# Reading a Helical Minibinder Against Salmonella Type 1 Fimbrial Protein

## The problem this site poses

The target is the type 1 fimbrial protein from Salmonella enterica. The site combines two chemistries. A nonpolar strip, made of target Leu83, Ile84, Val127, Ala129, Phe170 and Ala172, asks for greasy side chains that fit it. Around it sit the acids Glu87, Asp116, Asp126 and Asp131, which favor positive charge or hydrogen bonding. A binder has to serve both with a few helical turns.

Structures and binding changes here are all a model's predictions; nothing was observed in an experiment.

Target sequence: MAVLVMPEMAGAATTGTQTFKAAVTTGTCTVPGSQMTQTIDFGNIPRLKALSGSDTDAETTGVPVVSRNIHFNVTGCPDSTSLIGLEVGFIPWSVAHQGWIKNTGSAGGVAMAITDSGGAVMNTGDVLAPDNSLQNGAVTIEGVVHVYRVVKKGLVTPGGIRGEVTLVLFSA

Starting binder sequence: MSKRTKELYELFKKNPGSSVIYEMDIEELEEILKLMKKEGKFPPKDIRRVEVVLAHRKQKAAQQ

Backbone model:
């Protein structure tokens, strides 16, 4: 092992990624495969413990530690398509917090969420709508991925951050 | 329109980008969509958001 000398004493910052799993498309609209399986790199999160807001209940503040924009380029929709959306599915952090995505990485005390462009948190099973209408069978659906501290500041532990989200294209 | 639907619509009007619409069922969404279109004071993205959520709920209900 000497090769696996973890620099734990060095206080390495938490790093993490958000990985979207492949989703089932509905009908003839498409989204690039790379966007349906994309990995969002949050970089180093050196102040994960320095989250602003209440020390007792981070979910009460609603303030994320870090956020990243995401987008999905929908194309090829038939002329009969009037509405498009992206259903999100994930294992919730807890029964009480259905909009927080469970962390499957090694970091402790963190969870993730997806919001639409207006800031509304998506519960598992909710559908993310585009800000614009379809044009020539195409539209971009936009959202934001957030990392939250979900425990008291002293209980956060460093490690990987990984969320798994299933995406299903909805069209009507 | 029920008292609950009126209350949810007032909350929605104060912050159309909020998650309030995700608390509404099909009937409530249909009612507020009609009102939103009648009042004509909402940007197209807010109308579209409600339309997409409503259509999605109807599709889920039809799969039962």
């Amino acid at each position: 092992m000497a090769v696996l000398v973890m620099p734990e004493m060095a206080g390495a910052a938490t790093t993490g990624t958000q990985t979207f799993k492949a989703a089932v498309t509905t009908g003839t609209c498409t989204v690039p495969g790379s966007q349906m399986t994309q990995t969002i790199d949050f970089g180093n999160i050196p102040r994960l413990k320095a989250l602003s807001g209440s020390d007792t209940d981070a979910e009460t503040t609603g303030v994320p530690v870090v956020s990243r924009n995401i987008h999905f380029n929908v194309t090829g929709c038939p002329d009969s398509t009037s509405l498009i959306g992206l259903e999100v599915g994930f294992i919730p952090w807890s029964v009480a917090h259905q909009g927080w995505i469970k962390n499957t990485g090694s970091a402790g005390g963190v969870a993730m969420a997806i919001t639409d462009s207006g800031g509304a948190v998506m519960n598992t099973g909710d559908v993310l709508a585009p800000d614009n209408s379809l044009q020539n069978g195409a539209v971009t659906i936009e959202g934001v991925v957030h990392v939250y501290r979900v425990v008291k500041k002293g209980l956060v532990t460093p490690g990987g951050i990984r969320g798994e989200v299933t995406l299903v294209l909805f069209s009507a | 329109m029920s008292k609950r639907t009126k209350e949810l619509y007032e909350l929605f009007k104060k912050n159309p980008g909020s998650s309030v619409i995700y608390e509404m069922d099909i009937e409530e969404l249909e009612e507020i969509l009609k009102l939103m279109k009648k009042e004509g004071k909402f940007p197209p993205k807010d109308i579209r958001r409600v339309e997409v959520v409503l259509a999605h709920r109807k599709q889920k209900a039809a799969q039962q």

The starting 64-residue minibinder worked mainly through helix 4. Its Val52 covered Leu83, Val127, Ala129 and Phe170, while Arg49 and Lys60 formed salt bridges with Asp116 and Glu87. Helix 2 added Tyr22, against Met122 and Asp126. Below, each mutant is compared with the parent, the best design so far.

## Lys45Arg with Gln59Met

Both edits fell on helix 4. In the parent, Lys45 lay against target Asp131 and Gln59 against target Phe170.

Lys45Arg with Gln59Met: predicted binding deteriorated versus the parent, which was kept. Arg45 still met Asp131 and Met59 still met Phe170, so the contacts do not explain the loss.

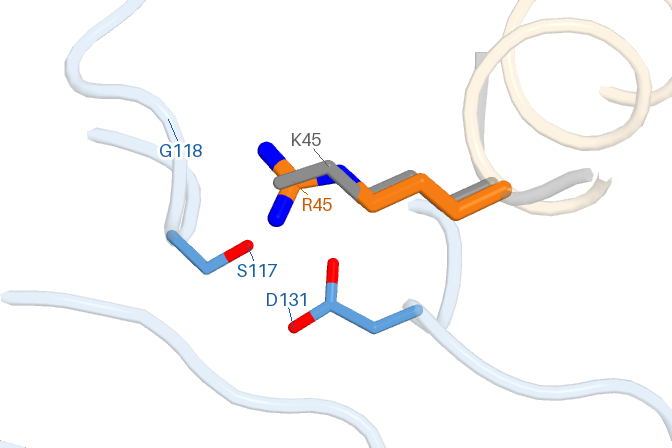
Lys45Arg near target Ser117, Gly118 and Asp131, with the old side chain gray, the new one orange and the target's residues blue. Here and below, any dashes link polar atoms that lie close in one sampled model; the text goes by what most predictions agree on, which may be fewer bonds.

## Lys45Arg with Val52Ser

Lys45 again touched target Asp131. Val52, at the center of helix 4, covered Leu83, Val127, Ala129 and Phe170.

Regarding the target, the Lys45Arg and Val52Ser mutant was predicted to be a far worse binder than the parent, which stayed in place. The modelled pose was too uncertain to read new contacts. Serine's small, polar side chain probably suited the nonpolar strip poorly.

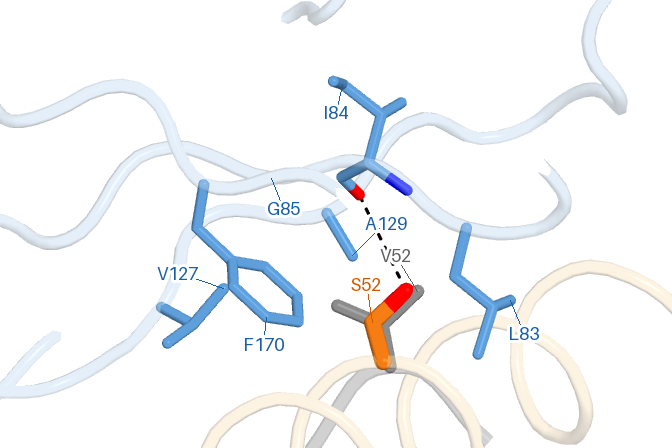
Val52Ser beside target Leu83, Ile84, Gly85, Val127, Ala129 and Phe170.

## Ser19Leu with Arg49Met

Ser19, on helix 2, grazed target Ala120 and Val121. Arg49, on helix 4, held a salt bridge with target Asp116.

Where Ser19Leu and Arg49Met were made, this binder's predicted affinity slipped by a large margin, and the parent was retained. No dependable placement emerged for either new side chain. Methionine carries no charge to pair with Asp116, a likely part of the loss, though leucine's share is unknown.

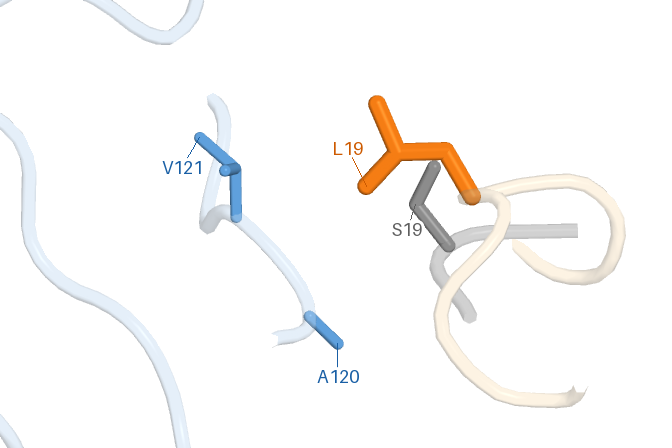
Ser19Leu near target Ala120 and Val121.

## Val52Gly with Lys60Phe

Val52 covered the same four nonpolar target residues as before. Lys60, further along helix 4, formed a salt bridge with target Glu87.

Val52Gly with Lys60Phe: predicted binding deteriorated sharply versus the parent, which carried on unchanged. The mutant's interface could not be modelled with confidence. Glycine offers no side chain to the strip and phenylalanine no charge to Glu87; either could have contributed.

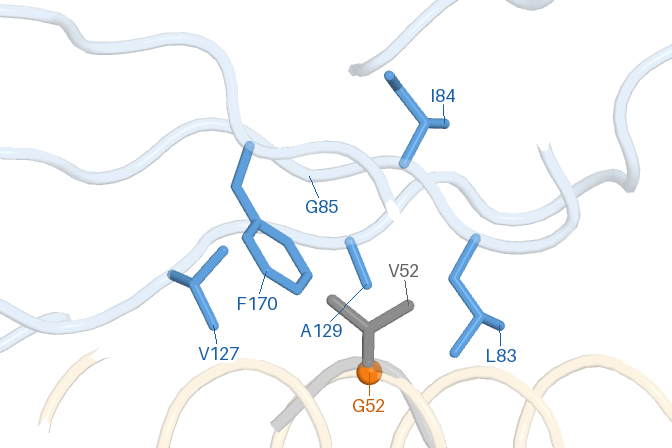
Val52Gly, with the mutant laid onto the earlier design's pose, near target Leu83, Ile84, Gly85, Val127, Ala129 and Phe170.

## Val52Ile with His56Tyr

Val52 kept its central place on the strip. One turn on, His56 hydrogen-bonded to target Glu87 and also lay against Val127 and Phe170.

Regarding the target, the Val52Ile and His56Tyr mutant was predicted to be a much worse binder than the parent, which was not replaced. Its contacts could not be assigned reliably. Both new side chains are larger, so crowding is possible, but the model does not show it.

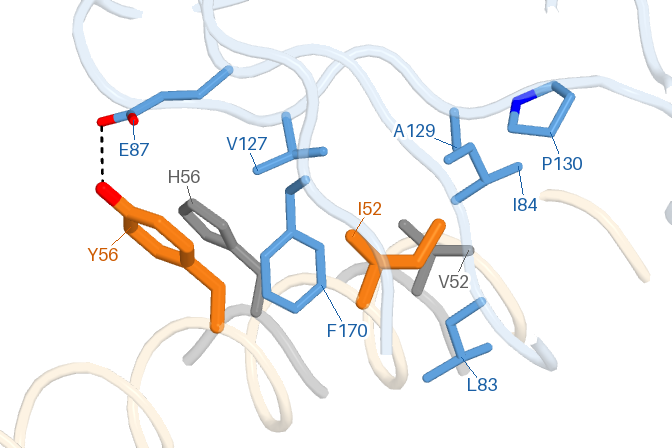
Val52Ile and His56Tyr near target Leu83, Ile84, Glu87, Val127, Ala129, Pro130 and Phe170.

## Gly17Asp with Ser19Asp

Gly17, in the loop before helix 2, brushed target Asp116, Gly118, Gly119 and Ala120. Ser19 lightly touched Ala120 and Val121.

Where Gly17Asp and Ser19Asp were made, this binder's modelled affinity slipped, and the parent remained. Asp17 gained contact with Gly118 and a backbone-to-backbone hydrogen bond with Ala120, while Asp19 made only the old light touches. Elsewhere, Arg48 lost its hydrogen bond to the backbone of Asn132. Adding two negative charges to an acidic neighborhood may have outweighed the gains.

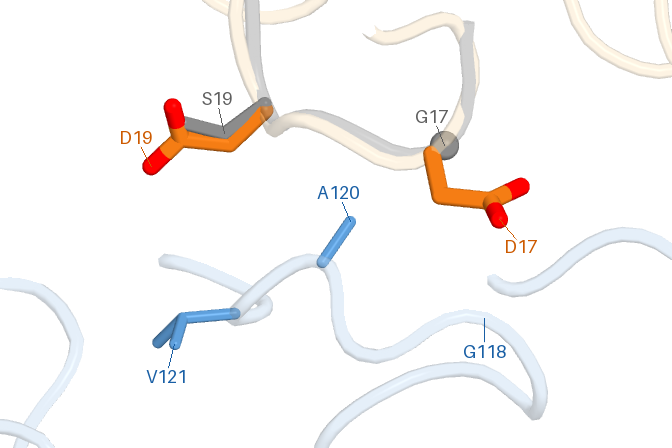
Gly17Asp and Ser19Asp near target Gly118, Ala120 and Val121.

## Glu51Lys with Val52Ala

Glu51 lay against target Leu83, and its neighbor Val52 spanned Leu83, Val127, Ala129 and Phe170.

Glu51Lys with Val52Ala: predicted binding deteriorated greatly versus the parent, which was kept. The new arrangement was not resolved well enough to list contacts. Alanine is smaller than valine and probably filled the nonpolar strip less well; the effect of Lys51 cannot be separated.

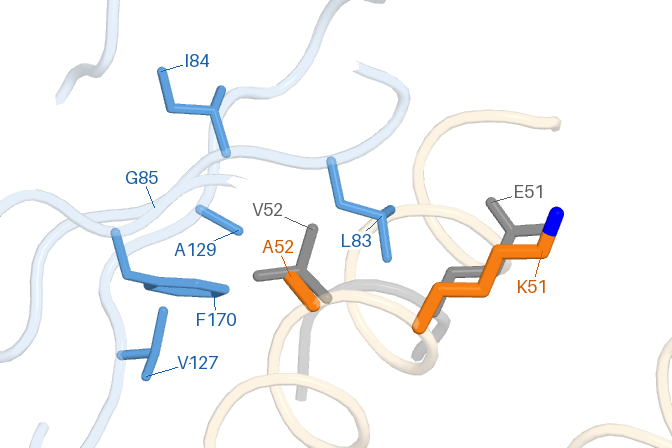
Glu51Lys and Val52Ala near target Leu83, Ile84, Gly85, Val127, Ala129 and Phe170.

## Val52Ile with Gln59Asp

Val52 held its four nonpolar neighbors, and Gln59 rested on target Phe170.

Regarding the target, the Val52Ile and Gln59Asp mutant was predicted to be a worse binder than the parent, which stayed. Ile52 kept Leu83, Val127 and Ala129 but lost Phe170; Asp59 still met Phe170. Tyr22 gained a hydrogen bond to the backbone of Val127, and Arg48 one to Ser133. The negative charge placed against an aromatic ring is one plausible cost.

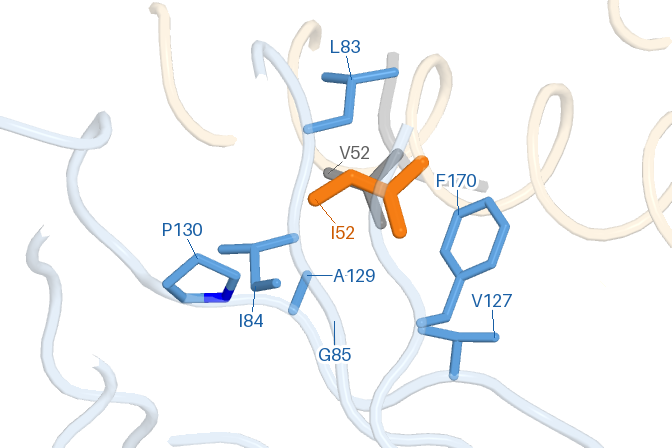
Val52Ile near target Leu83, Ile84, Gly85, Val127, Ala129, Pro130 and Phe170.

## Val53Glu with Ala55Met

Val53 made slight contact with target Val127. Ala55 sat against target Phe170.

Where Val53Glu and Ala55Met were made, this binder's expected affinity slipped a long way, so the parent was unchanged. The model gave no trustworthy contacts for the pair. A charged glutamate near nonpolar Val127 and acidic Asp126 was probably unfavorable, but Met55 was not tested apart from it.

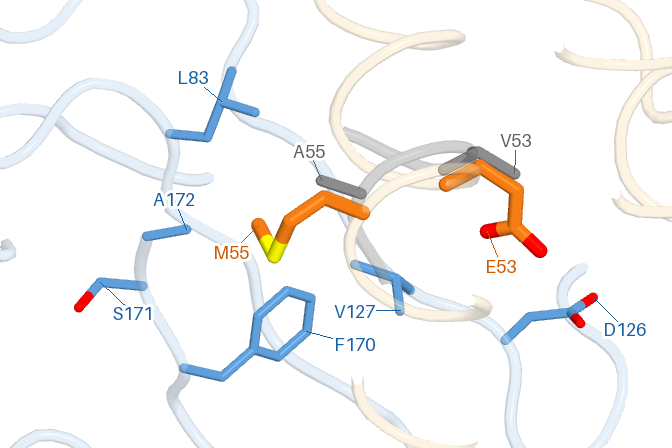
Val53Glu and Ala55Met near target Leu83, Asp126, Val127, Phe170, Ser171 and Ala172.

## Ser18Asp with His56Asn

Ser18, on helix 2, only skimmed target Ala120. His56 hydrogen-bonded to Glu87 and lay against Glu87, Val127 and Phe170.

Ser18Asp with His56Asn: predicted binding deteriorated versus the parent, which was retained. Asp18 held no lasting target contact. Asn56 kept Val127 and Phe170 but lost Glu87, which may account for some of the drop.

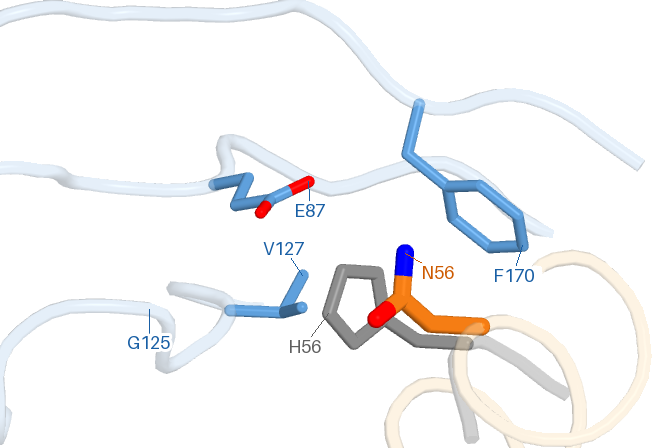
His56Asn near target Glu87, Gly125, Val127 and Phe170.

## Tyr22Asn with Ala55Leu

Tyr22, on helix 2, lay against target Met122 and Asp126. Ala55, on helix 4, touched only Phe170.

Regarding the target, the Tyr22Asn and Ala55Leu mutant was predicted to be a far better binder than the parent, and it became the new parent. Leu55 reached Leu83, Phe170, Ser171 and Ala172, while Asn22 hydrogen-bonded to Asp126. Arg49 gained contact with Ala129. Gln59 exchanged its contact with Phe170 for a hydrogen bond to the backbone of Ser171. Val52 lost Val127, and Arg48 lost its bond to the backbone of Asn132. Leucine's larger nonpolar surface probably helped, but the pair was never split.

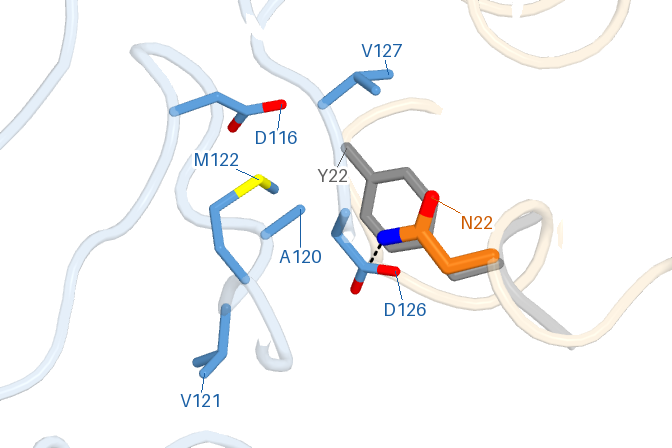
Tyr22Asn near target Asp116, Ala120, Val121, Met122, Asp126 and Val127.

## Arg49Lys with His56Tyr

In the new parent, Arg49 paired with target Asp116 and touched Ala129. His56 still hydrogen-bonded to Glu87 and lay against Val127 and Phe170.

Where Arg49Lys and His56Tyr were made, this binder's predicted affinity slipped severely, and the parent held its place. Lys49 kept the salt bridge but lost Ala129, while Tyr56 reproduced every listed contact of histidine. That small difference does not account for so large a loss.

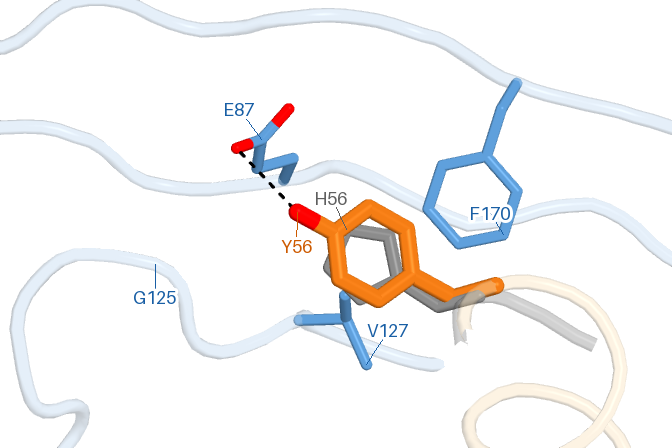
His56Tyr near target Glu87, Gly125, Val127 and Phe170.

## Asn15Lys with Ser18Met

Asn15, in the loop before helix 2, had no lasting target contact. Ser18 barely met Ala120.

Asn15Lys with Ser18Met: predicted binding improved over the parent, and this mutant became the parent. Lys15 still lacked steady contact, whereas Met18 settled against Ala129. Arg49 moved its salt bridge from Asp116 to Asp131, Asn22 switched its hydrogen bond from Asp126 to the backbone of Val127, and Val53 gained contact with Val127. Gly17 lost a backbone hydrogen bond with Ala120. Methionine's nonpolar contact is a plausible source of the gain, though Lys15 came with it.

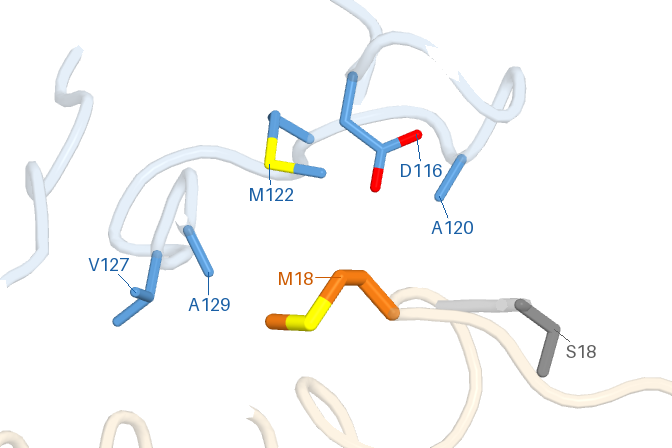
Ser18Met, with the old binder laid onto the new pose, near target Asp116, Ala120, Met122, Val127 and Ala129.

## Arg48Met with Arg49Gln

Arg48 hydrogen-bonded to the backbone of target Asp131 and lay against Asn132 and Ser133. Arg49 held its salt bridge with Asp131.

Regarding the target, the Arg48Met and Arg49Gln mutant was predicted to be a far worse binder than the parent, which was kept. Met48 touched Pro130, Asn132 and Ser133 without the hydrogen bond, and Gln49 only grazed Asp116 and Ala129. Removing two positive charges beside acidic residues likely hurt. On helix 2, Met18 moved from Ala129 to Asp126.

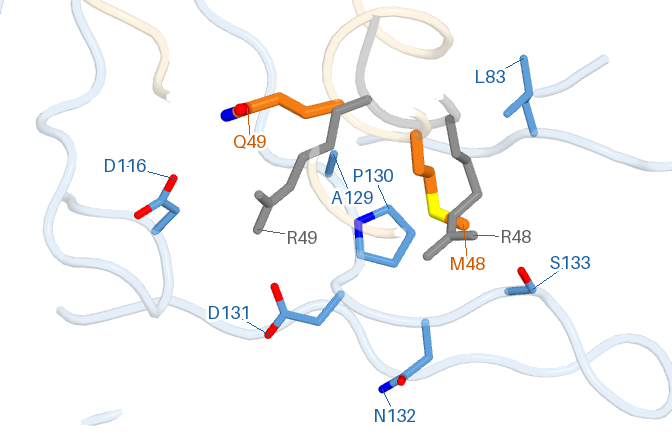
Arg48Met and Arg49Gln near target Leu83, Asp116, Ala129, Pro130, Asp131, Asn132 and Ser133.

## Val52Leu with Lys60His

Val52 now covered target Leu83, Ile84 and Phe170. Lys60 kept its salt bridge with Glu87.

Where Val52Leu and Lys60His were made, this binder's modelled affinity slipped heavily, leaving the parent in place. Leu52 met Ile84, Gly85, Val127, Ala129 and Phe170, a longer list than valine's, but lost Leu83. His60 scarcely reached Glu87, and Met18 lost Ala129. The weakened charge pairing is a likely cost, and more contacts at position 52 did not make up for it.

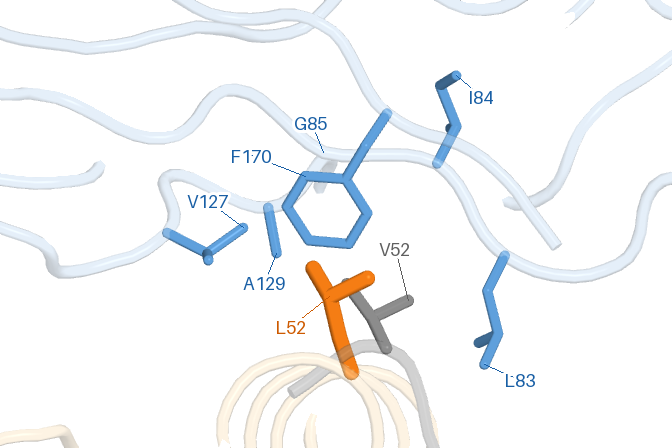
Val52Leu near target Leu83, Ile84, Gly85, Val127, Ala129 and Phe170.

## Leu55Ser with Gln59Trp

Leu55 spanned target Leu83, Phe170, Ser171 and Ala172. Gln59 hydrogen-bonded to the backbone of Ser171.

Leu55Ser with Gln59Trp: predicted binding deteriorated versus the parent, which stayed. Ser55 retained only Phe170, and Trp59 met Phe170 but gave up the hydrogen bond. Met18 and Val53 also lost their contacts with Ala129 and Val127. Losing leucine's nonpolar surface probably mattered, with Trp59's part unresolved.

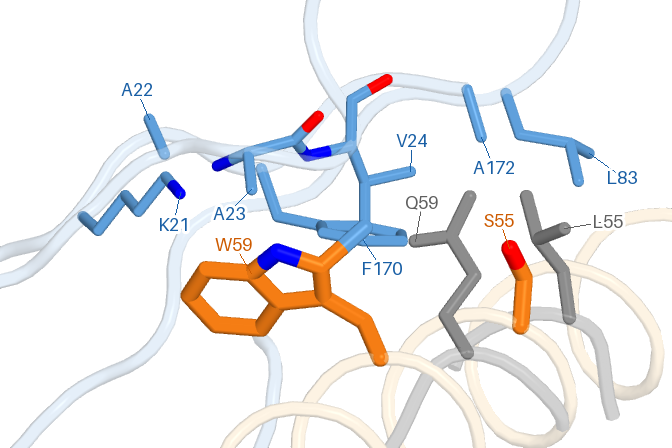
Leu55Ser and Gln59Trp near target Lys21, Ala22, Ala23, Val24, Leu83, Phe170 and Ala172.

## Ser19Ala with Glu51Arg

Ser19 skimmed target Ala120 and Val121, and Glu51 lay against target Leu83.

Regarding the target, the Ser19Ala and Glu51Arg mutant was predicted to be about as good a binder as the parent, which was kept. Ala19 still brushed Ala120, and Arg51 still met Leu83. Such similar contacts fit the unchanged prediction.

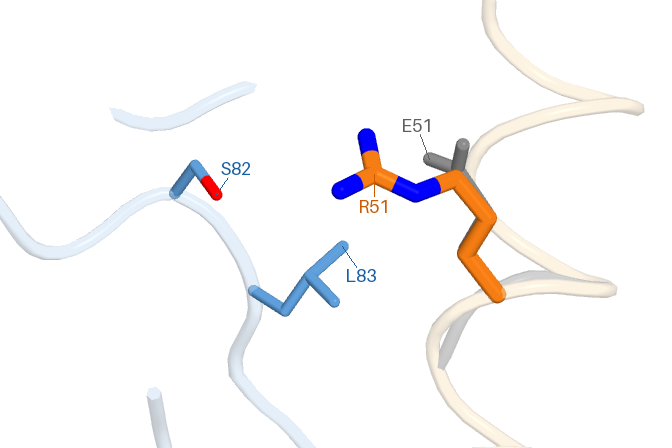
Glu51Arg near target Ser82 and Leu83.

## The best design

The best design was the parent carrying Asn15Lys, Ser18Met, Tyr22Asn and Ala55Leu. It was predicted to bind far better than the starting binder, with a confidently modelled interface.

Final binder sequence: MSKRTKELYELFKKKPGMSVINEMDIEELEEILKLMKKEGKFPPKDIRRVEVVLLHRKQKAAQQ

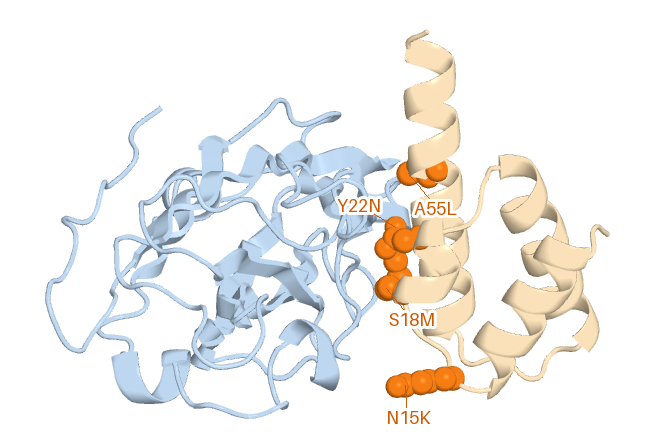
The whole final complex, with the target pale blue, the binder pale orange and the side chains that differ from the start as orange spheres.

## What this target wants from a binder

Every mutant combined two edits, so these lessons are what the predictions favor, not isolated effects.

Helix 4 carried most of the interface. At position 52, the predictions favor valine: serine, glycine, alanine, isoleucine and leucine all appeared in weaker mutants, so neither shrinking nor enlarging it paid off. At position 55, they favor a nonpolar side chain the size of leucine, which reached Leu83, Phe170 and Ala172. Serine did worse there, and methionine was tried only beside a glutamate at position 53.

The acidic rim favors positive charge. Arginine is the best-supported choice at 49, where methionine, lysine and glutamine all accompanied large losses. Arg48 is worth keeping beside it, and lysine at 60 outperformed phenylalanine and histidine for facing Glu87. Histidine at 56 is also best left alone, since tyrosine and asparagine both came with losses. So is glutamine at 59, where methionine, aspartate and tryptophan did no better.

On helix 2, methionine at 18 and asparagine at 22 belong to the best design, though their separate contributions are unknown. Position 19 seems tolerant of alanine, and position 51 of arginine. Added acids near the target's own acids are best avoided: each mutant that introduced one, at 17, 18, 19, 53 or 59, was predicted to bind less well, always with another edit present.